# Minibinder design against ribosomal protein uL6

The target is large ribosomal subunit protein uL6 from Aliivibrio salmonicida.

Target sequence: MSRVAKAPVVLPAGVEVKLNGQEITIKGGKGELTRVLNNAVVVSQEDNSIVFGPREGVANAWAQAGTARALVNNMVVGVNEGFTKKLTLKGVGYRATMKGNAVGLTLGFSHPVEHALPEGIKAECPTQTEIIITGCDKQVVGQVAADIRSYRKPEPYKGKGVRYADEIVRTKEAKKK

Starting binder sequence: DEEEIEELKEQIRGFRRIIMRYIQFFDLYSGEQKIIIIRTIYLILLNIRDLRKKIKKLEEEMQ

Folding the sequences together gives this model.
């Protein structure tokens, strides 16, 4: 089914793998991740690669193998290079600053918000209108970015709010008589 | 107007989703992180309170 599942995941230099049944641990320069893979997938290490195949007699096993390959590839990239999401703030007086292990947000509410970060996630504010979120786990990095954006999503008229750096914000024409 | 009220309600819904996520995963955080999370939730709740006051004032002005 999926040609992605047939292509092995090649381990870069400095990335190590431990397999214990369906539990895979991947360690690299940026950190370490552990996941339990779907039982429909046969996983093995061959030299400097991780190989995925379907378990015999299991329905949709090739589809599950493709999903597992994509997950493991993201784990390798995450521990080797890391994942990054950048947010920008638009609006007069909107500011982001670091407050220890939290991101302080001034977004026009009555009280500034201090957004706590999960373990393994780092943030920085290169300017008061920029937030950079980094970590090994792609899903967690994405979720933290989405949560911070959700404090004040871009509004439809001026686009004021928190946006992804690569987001296209469409605006409406204001109704005026 | 009604559009402004709906925007404020959407902000409250966004705040609630963040609170619920922190609550759902609370036990996965360290003790130090839990203290920071409690302060985050408190500040969110204060903002929700003030947003609700603003909505009520706007609804009264529309009568």
């Amino acid at each position: 089914m999926s040609r992605v599942a047939k292509a092995p995941v090649v381990l870069p230099a400095g990335v190590e793998v431990k397999l214990n049944g369906q539990e895979i641990t991947i360690k690299g320069g940026k950190g370490e991740l552990t996941r339990v893979l779907n039982n429909a997938v046969v996983v093995s290490q061959e030299d400097n690669s991780i190989v995925f195949g379907p378990r015999e007699g299991v329905a949709n096993a090739w589809a599950q193998a493709g999903t597992a390959r994509a997950l493991v590839n993201n784990m390798v990239v995450g521990v080797n290079e890391g994942f990054t999401k950048k947010l920008t703030l638009k609006g007069v007086g909107y500011r982001a600053t670091m407050k220890g292990n939290a991101v302080g947000l001034t977004l026009g509410f009555s009280h500034p918000v201090e957004h706590a970060l999960p373990e393994g996630i780092k943030a920085e504010c290169p300017t008061q209108t920029e937030i950079i979120i980094t970590g090994c786990d792609k899903q967690v990095v994405g979720q933290v970015a989405a949560d911070i954006r959700s404090y004040r999503k871009p509004e439809p008229y001026k686009g004021k709010g928190v946006r992804y750096a690569d987001e296209i914000v469409r605006t409406k024409e204001a109704k005026k008589k | 107007d009604e559009e402004e009220i709906e925007e404020l309600k959407e902000q409250i819904r966004g705040f609630r989703r963040i609170i619920m996520r922190y609550i759902q995963f609370f036990d996965l955080y360290s003790g130090e992180q839990k203290i920071i999370i409690i302060r985050t939730i408190y500040l969110i709740l204060l903002n929700i309170r003030d947003l609700r006051k603003k909505i009520k004032k706007l609804e009264e002005e529309m009568q």

Every structure and outcome here comes from computational prediction, and none from measurement.

## Contacts around target F109 to A116

Let's talk about L43->N with E59->K: the pair is not predicted to change binding. Both sit in the binder's second helix. L43 grazes target H111 through E114, while the polar asparagine reaches only H111 and P112, and the salt bridge from binder R39 to target E114 disappears. Binder position 59 has no lasting contact with either charge. The starting design remains the current lead.

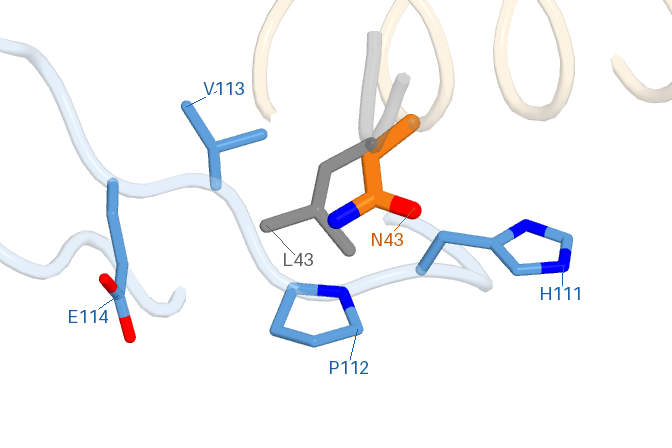
L43->N beside target H111, P112, V113 and E114, with the old side chain in gray, the new one in orange and target residues in blue. Dashes in these pictures mark polar contacts in a single prediction; the text goes by what most predictions agree on, which may be fewer bonds.

Swapping in Q11->V and Y29->F is expected to leave an equally good binder, so neither is kept. In the binder's first helix, valine rests against target F109 as glutamine did. In its loop, phenylalanine takes over the tyrosine's contact with target P118. Nonpolar surface appears sufficient for both contacts.

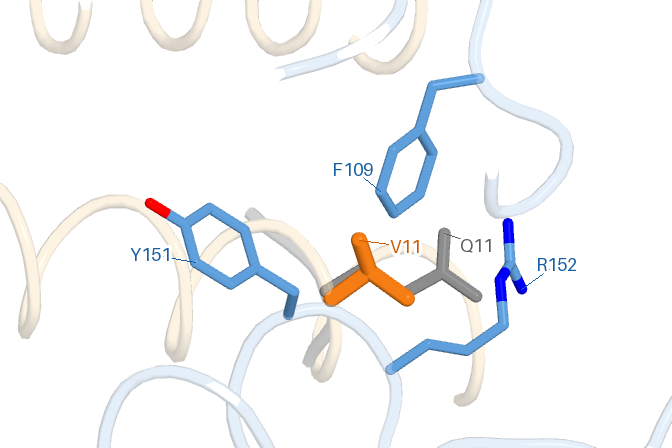
Q11->V near target F109, Y151 and R152.

Flag on E7->L with N47->G: a possible no-op for predicted affinity. In the second helix, glycine gives up N47's contacts with target F109 and H111 and its hydrogen bonds to the S110 and H111 backbone. In the first, L7 settles against target P156, which glutamate only brushed, and binder Q11 gains a hydrogen bond to the target Y151 backbone. Gains may offset losses, and the current lead stands.

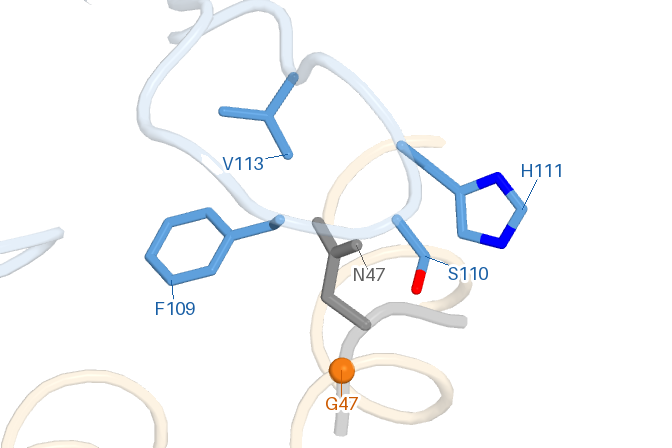
N47->G facing target F109, S110, H111 and V113.

The next variant, I35->K with K54->E, makes no difference to predicted binding. Neither of these second-helix positions engages the target before or after, which probably explains why their charges matter so little. Binder E3 loses its packing against target Y157 at no apparent cost. The mutations are set aside.

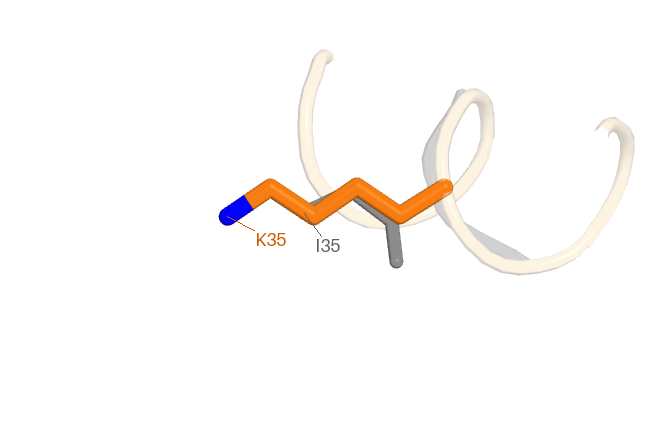
I35->K, with no target residue close enough to be drawn.

With Y22->I and N47->Q, the design should bind about as well as the current lead, which stays in place. On the first helix, Y22 lies against target H115 and A116 and hydrogen-bonds to both, whereas isoleucine hardly reaches H115. The longer Q47 preserves the asparagine's contacts and adds hydrogen bonds to the target's S110 side chain and P112 backbone. One mutation may be compensating for the other.

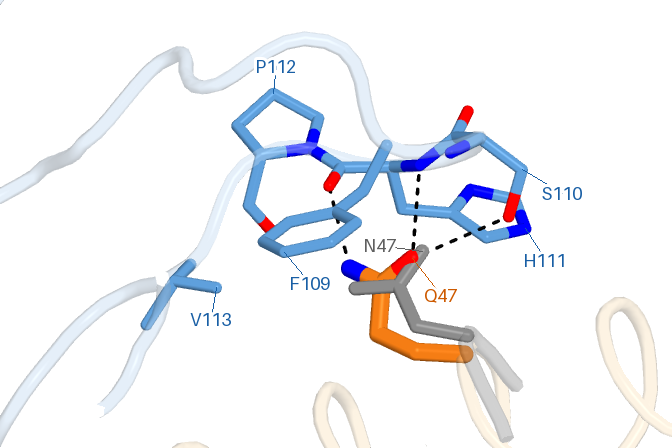
N47->Q along target F109 through V113.

Flag on I36->V with D50->Y: a predicted affinity loss, so the variant is dropped. In the second helix, V36 still meets target A116. Tyrosine stays against target S110 but lacks D50's hydrogen bonds to S110 and H111, and binder Q11 parts from target F109. A bulky ring may fit this polar spot poorly, though the pair does not isolate that effect.

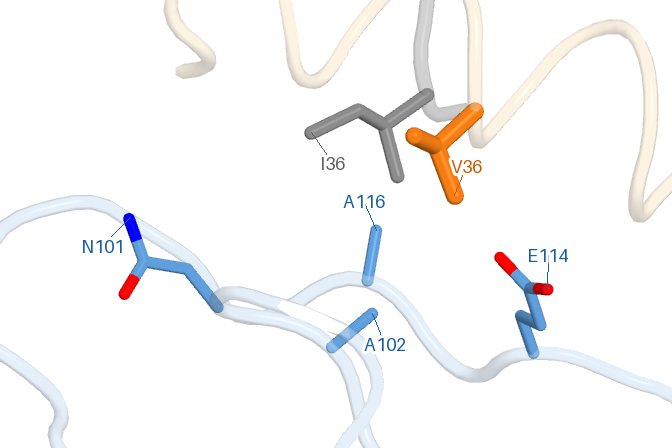
I36->V near target N101, A102, E114 and A116.

Consider L43->A with L46->V, which leaves modelled binding unchanged and is not adopted. Both second-helix side chains shrink, yet A43 still skims target H111 to V113 and V46 still leans on H111. The salt bridge from binder R39 to target E114 goes, while one forms between binder E3 and target K172. Neither position seems to require leucine's full size.

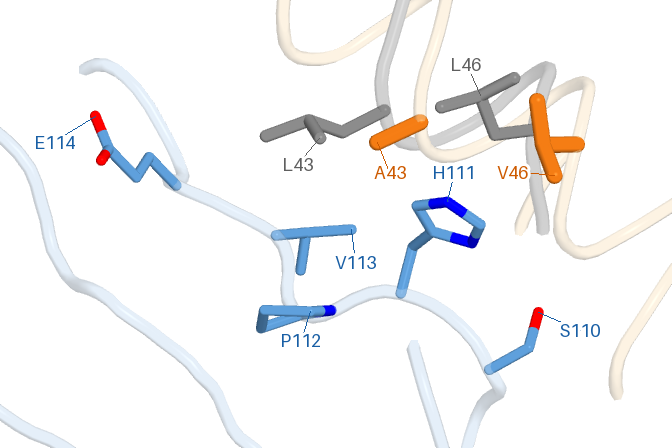
L43->A and L46->V beside target S110 through E114.

## The binder loop and its flanking helices

Swapping in Q33->M and I36->V gives a stronger predicted binder, which becomes the current lead. Early in the second helix, Q33 only brushes target L117 to E119. Methionine instead lies against target N101 and A116, V36 retains the contact with A116, and binder Y29 gains one with target L117. A flexible, nonpolar side chain plausibly covers this patch better than an amide does. The contacts point to M33, but it is never tested without V36.

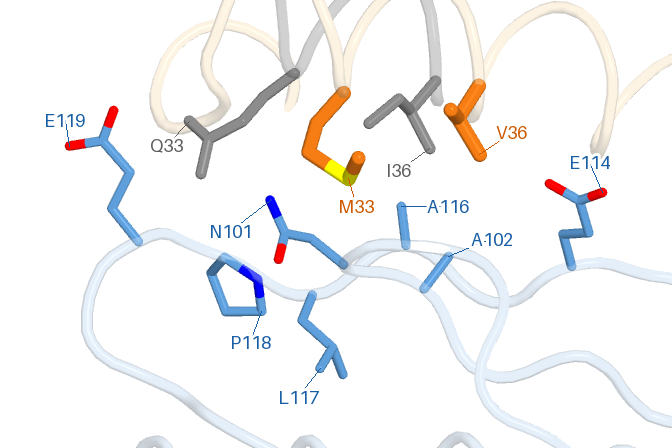
Q33->M and I36->V among target N101, A102, E114 and A116 through E119.

Flag on D1->Q with L28->F: no expected change in affinity, and no change of lead. The binder's first residue stays clear of the target. At the end of the first helix, a glancing contact between L28 and target E119 becomes a hydrogen bond between the two backbones, an interaction that makes no direct use of the new ring.

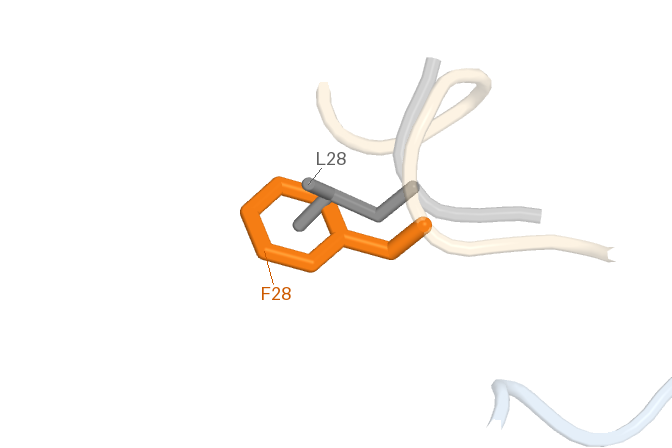
L28->F, with no target residue near enough to be shown.

Let's talk about F15->Y with L46->Y, which hurts predicted binding and is discarded. On the first helix, Y15 keeps the phenylalanine's contacts with target F109 and Y151 and adds a hydrogen bond to the Y151 backbone. Y46 meets target H111 as leucine did, while binder E3 loses its hold on target Y157. The contacts offer no clear explanation, although burying a hydroxyl at position 15 could cost more than its hydrogen bond returns.

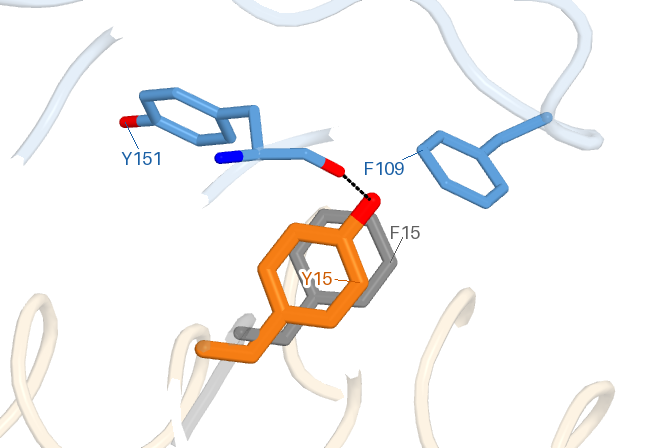
F15->Y next to target F109 and Y151.

Introducing I37->L and R39->A into the second helix leaves a weaker binder in the model, so the current lead is retained. I37 sits against target A116, which the differently branched leucine scarcely reaches. Alanine removes R39's salt bridge to target E114. Earlier variants lose that bridge without penalty, so looser packing at position 37 is the likelier cause.

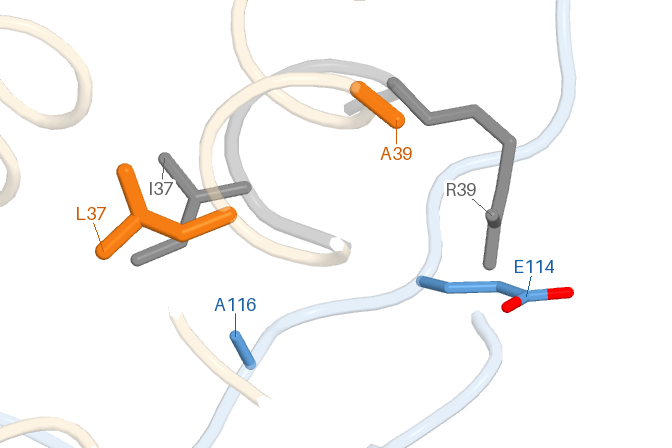
I37->L and R39->A near target E114 and A116.

## Around target D147, S150 and H115

Flag on I18->H with Y29->V: predicted affinity holds level, and neither is carried forward. On the first helix, I18 nestles against target D147, S150 and Y151. Histidine hydrogen-bonds to S150, Y151 and the D147 backbone. Meanwhile, the short V29 abandons the tyrosine's contacts with target A116, L117 and P118. The new polar bonds may balance the lost loop packing.

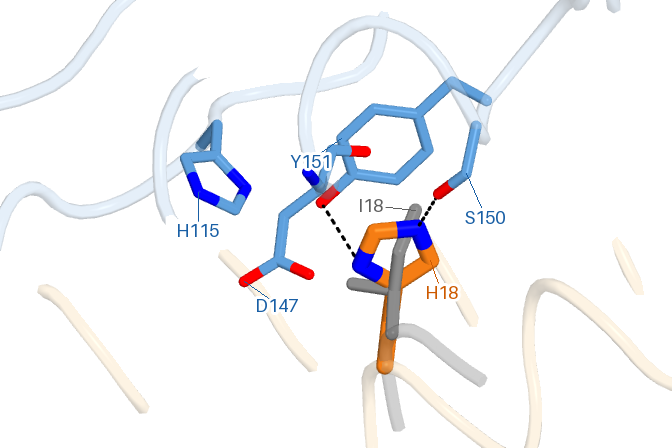
I18->H among target H115, D147, S150 and Y151.

Next comes R21->L with L46->P, which is computed to hurt binding and is rejected. R21, on the first helix, lies along target Q143 and D147 and forms a salt bridge with D147, whereas leucine only grazes that aspartate. P46 still contacts target H111, but proline lacks the backbone amide hydrogen that a helix relies on. Lost charge pairing, helix strain or both could be responsible.

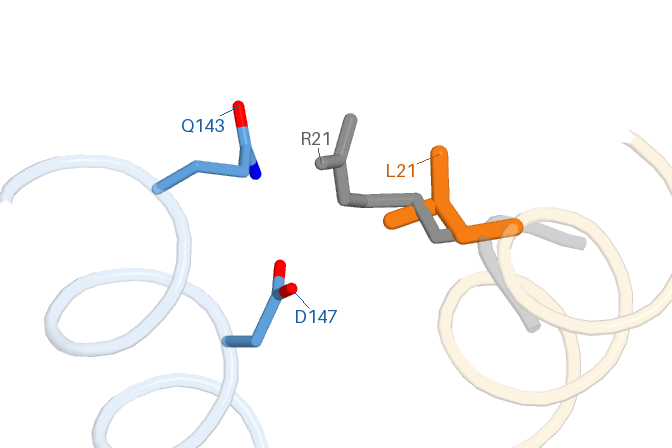
R21->L opposite target Q143 and D147.

Swapping in E3->N and R21->Y also weakens predicted binding, leaving the current lead as it is. Near the start of the first helix, N3 loses E3's hydrogen bond and most of its contact with target Y157. Y21 reaches target Q143 but cannot form the salt bridge to D147. Because the I18->H variant sheds E3's contacts with Y157 harmlessly, and both variants lacking R21 do worse, the arginine looks like the more important loss.

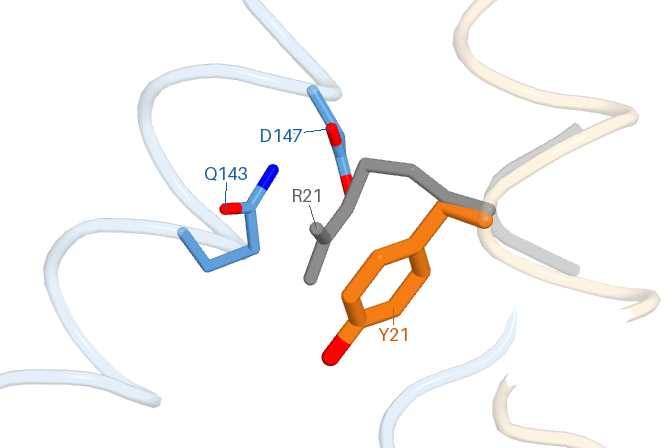
R21->Y opposite target Q143 and D147.

Flag on Y22->F with L43->K: a predicted affinity gain, and both join the current lead. F22 keeps a ring against target H115 but gives up the tyrosine's hydrogen bonds and its contact with A116. K43 rests on target H111, as L43 does in the preceding lead, and binder L28 gains a backbone hydrogen bond with target E119. These contacts do not readily explain the gain. Removing a partly buried hydroxyl might help, as might a positive charge in the vicinity of target E114, though no new salt bridge appears.

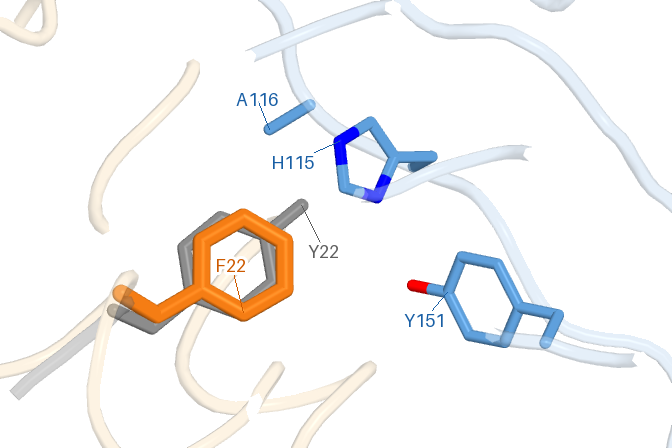
Y22->F beside target H115, A116 and Y151.

Let's talk about G14->D with L28->A, which helps predicted binding and becomes the current lead. In the first helix, G14 hardly meets target S150. Aspartate fits against it and forms a salt bridge with target K153, and binder R17 no longer sits close to that like charge. Binder Q11 gains hydrogen bonds to the target backbone at S150 and Y151, and binder L51 reaches target F109. A28 preserves the backbone bond to target E119. Better charge matching at position 14 is the natural inference, although A28 may contribute.

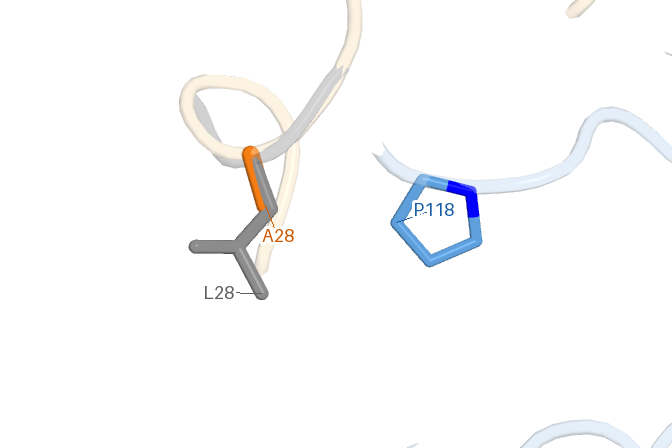
L28->A near target P118.

## The interface edges at target E114, S110 and P156

Substituting E7->D and R39->I is expected to leave binding as it is, so the variant is not kept. The shorter D7 loses a faint contact with target P156, and isoleucine removes R39's salt bridge to target E114 with nothing in its place. The bridge again seems dispensable, which adds to the suspicion that I37->L caused the earlier loss.

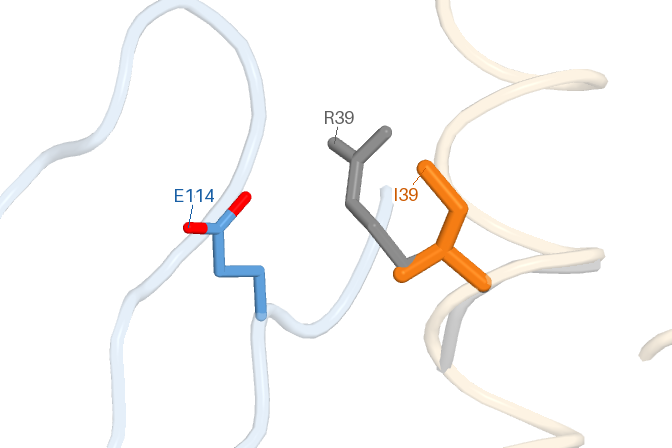
R39->I opposite target E114.

Flag on L46->F with D50->E: a computed no-op for affinity, and the current lead stands. F46 extends the leucine's contact with target H111 to S110, while the longer E50 loses the aspartate's hydrogen bond to S110. Binder N47 gains a bond to that serine's backbone. Here, both a ring at position 46 and the loss of D50's hydrogen bond are tolerated, perhaps because their effects cancel.

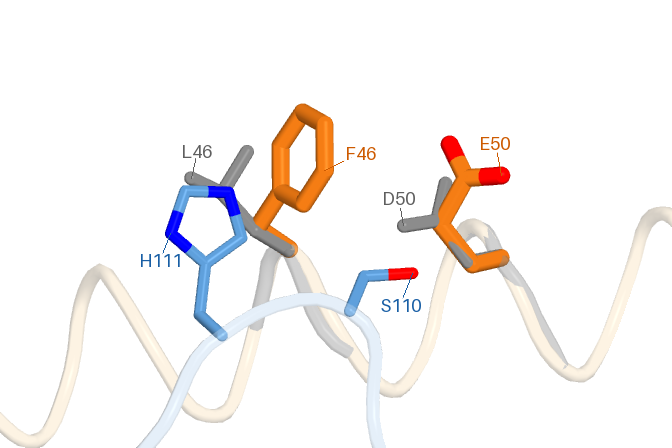
L46->F and D50->E beside target S110 and H111.

Consider E7->L with R39->K, which does not change predicted binding and is not adopted. L7 turns the glutamate's passing contact with target P156 into close nonpolar packing. K39 keeps the positive charge but loses the arginine's salt bridge to target E114. Both contacts appear peripheral.

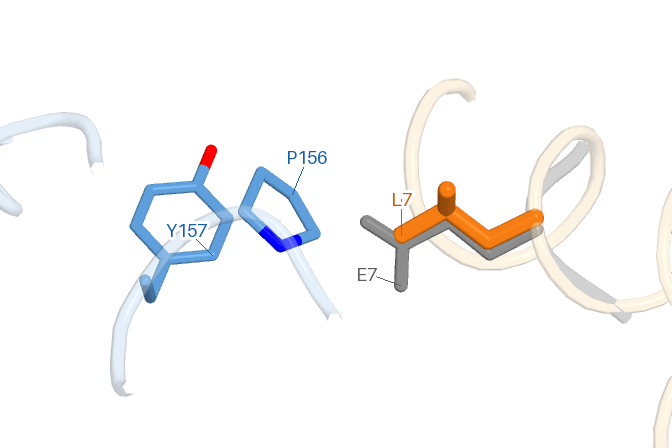
E7->L near target P156 and Y157.

## The whole interface

The best design carries G14->D, Y22->F, L28->A, Q33->M, I36->V and L43->K. It is predicted to be far better than the starting design, and its interface is modelled with confidence.

Final binder sequence: DEEEIEELKEQIRDFRRIIMRFIQFFDAYSGEMKIVIIRTIYKILLNIRDLRKKIKKLEEEMQ

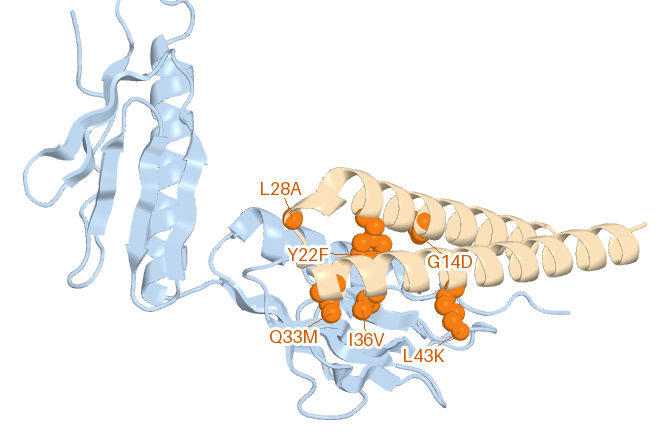
The final complex, with the target in pale blue, the binder in pale orange and the side chains that differ from the start as orange spheres.

The predictions favor a binder that covers two areas of the target with largely nonpolar side chains. Target F109 and Y151 are met by aromatic F15 and aliphatic I18, I44 and L51 from the binder. Target H115 to P118, with nearby N101, is met by rings at binder positions 22 and 29, a flexible methionine at 33 and beta-branched side chains at 36 and 37.

Around these areas, the predictions favor complementary charges on the first helix: binder R21 against target D147, and binder D14 against target K153. Binder Q11, T40 and N47 hydrogen-bond to the target backbone, although positions 11 and 47 accept substitutes. Binder position 28 bonds through its own backbone, so alanine suffices, and positions 7, 39 and 43 tolerate varied chemistry.

The predictions disfavor variants that replace binder R21, put tyrosine at 15 or 50, put proline or tyrosine at 46, or exchange I37 for leucine. Each of these mutations is tested alongside another, so individual blame remains an inference. Added hydrogen bonds are an unreliable guide on this surface, and the modelled gains more often accompany closer packing or better-matched charge.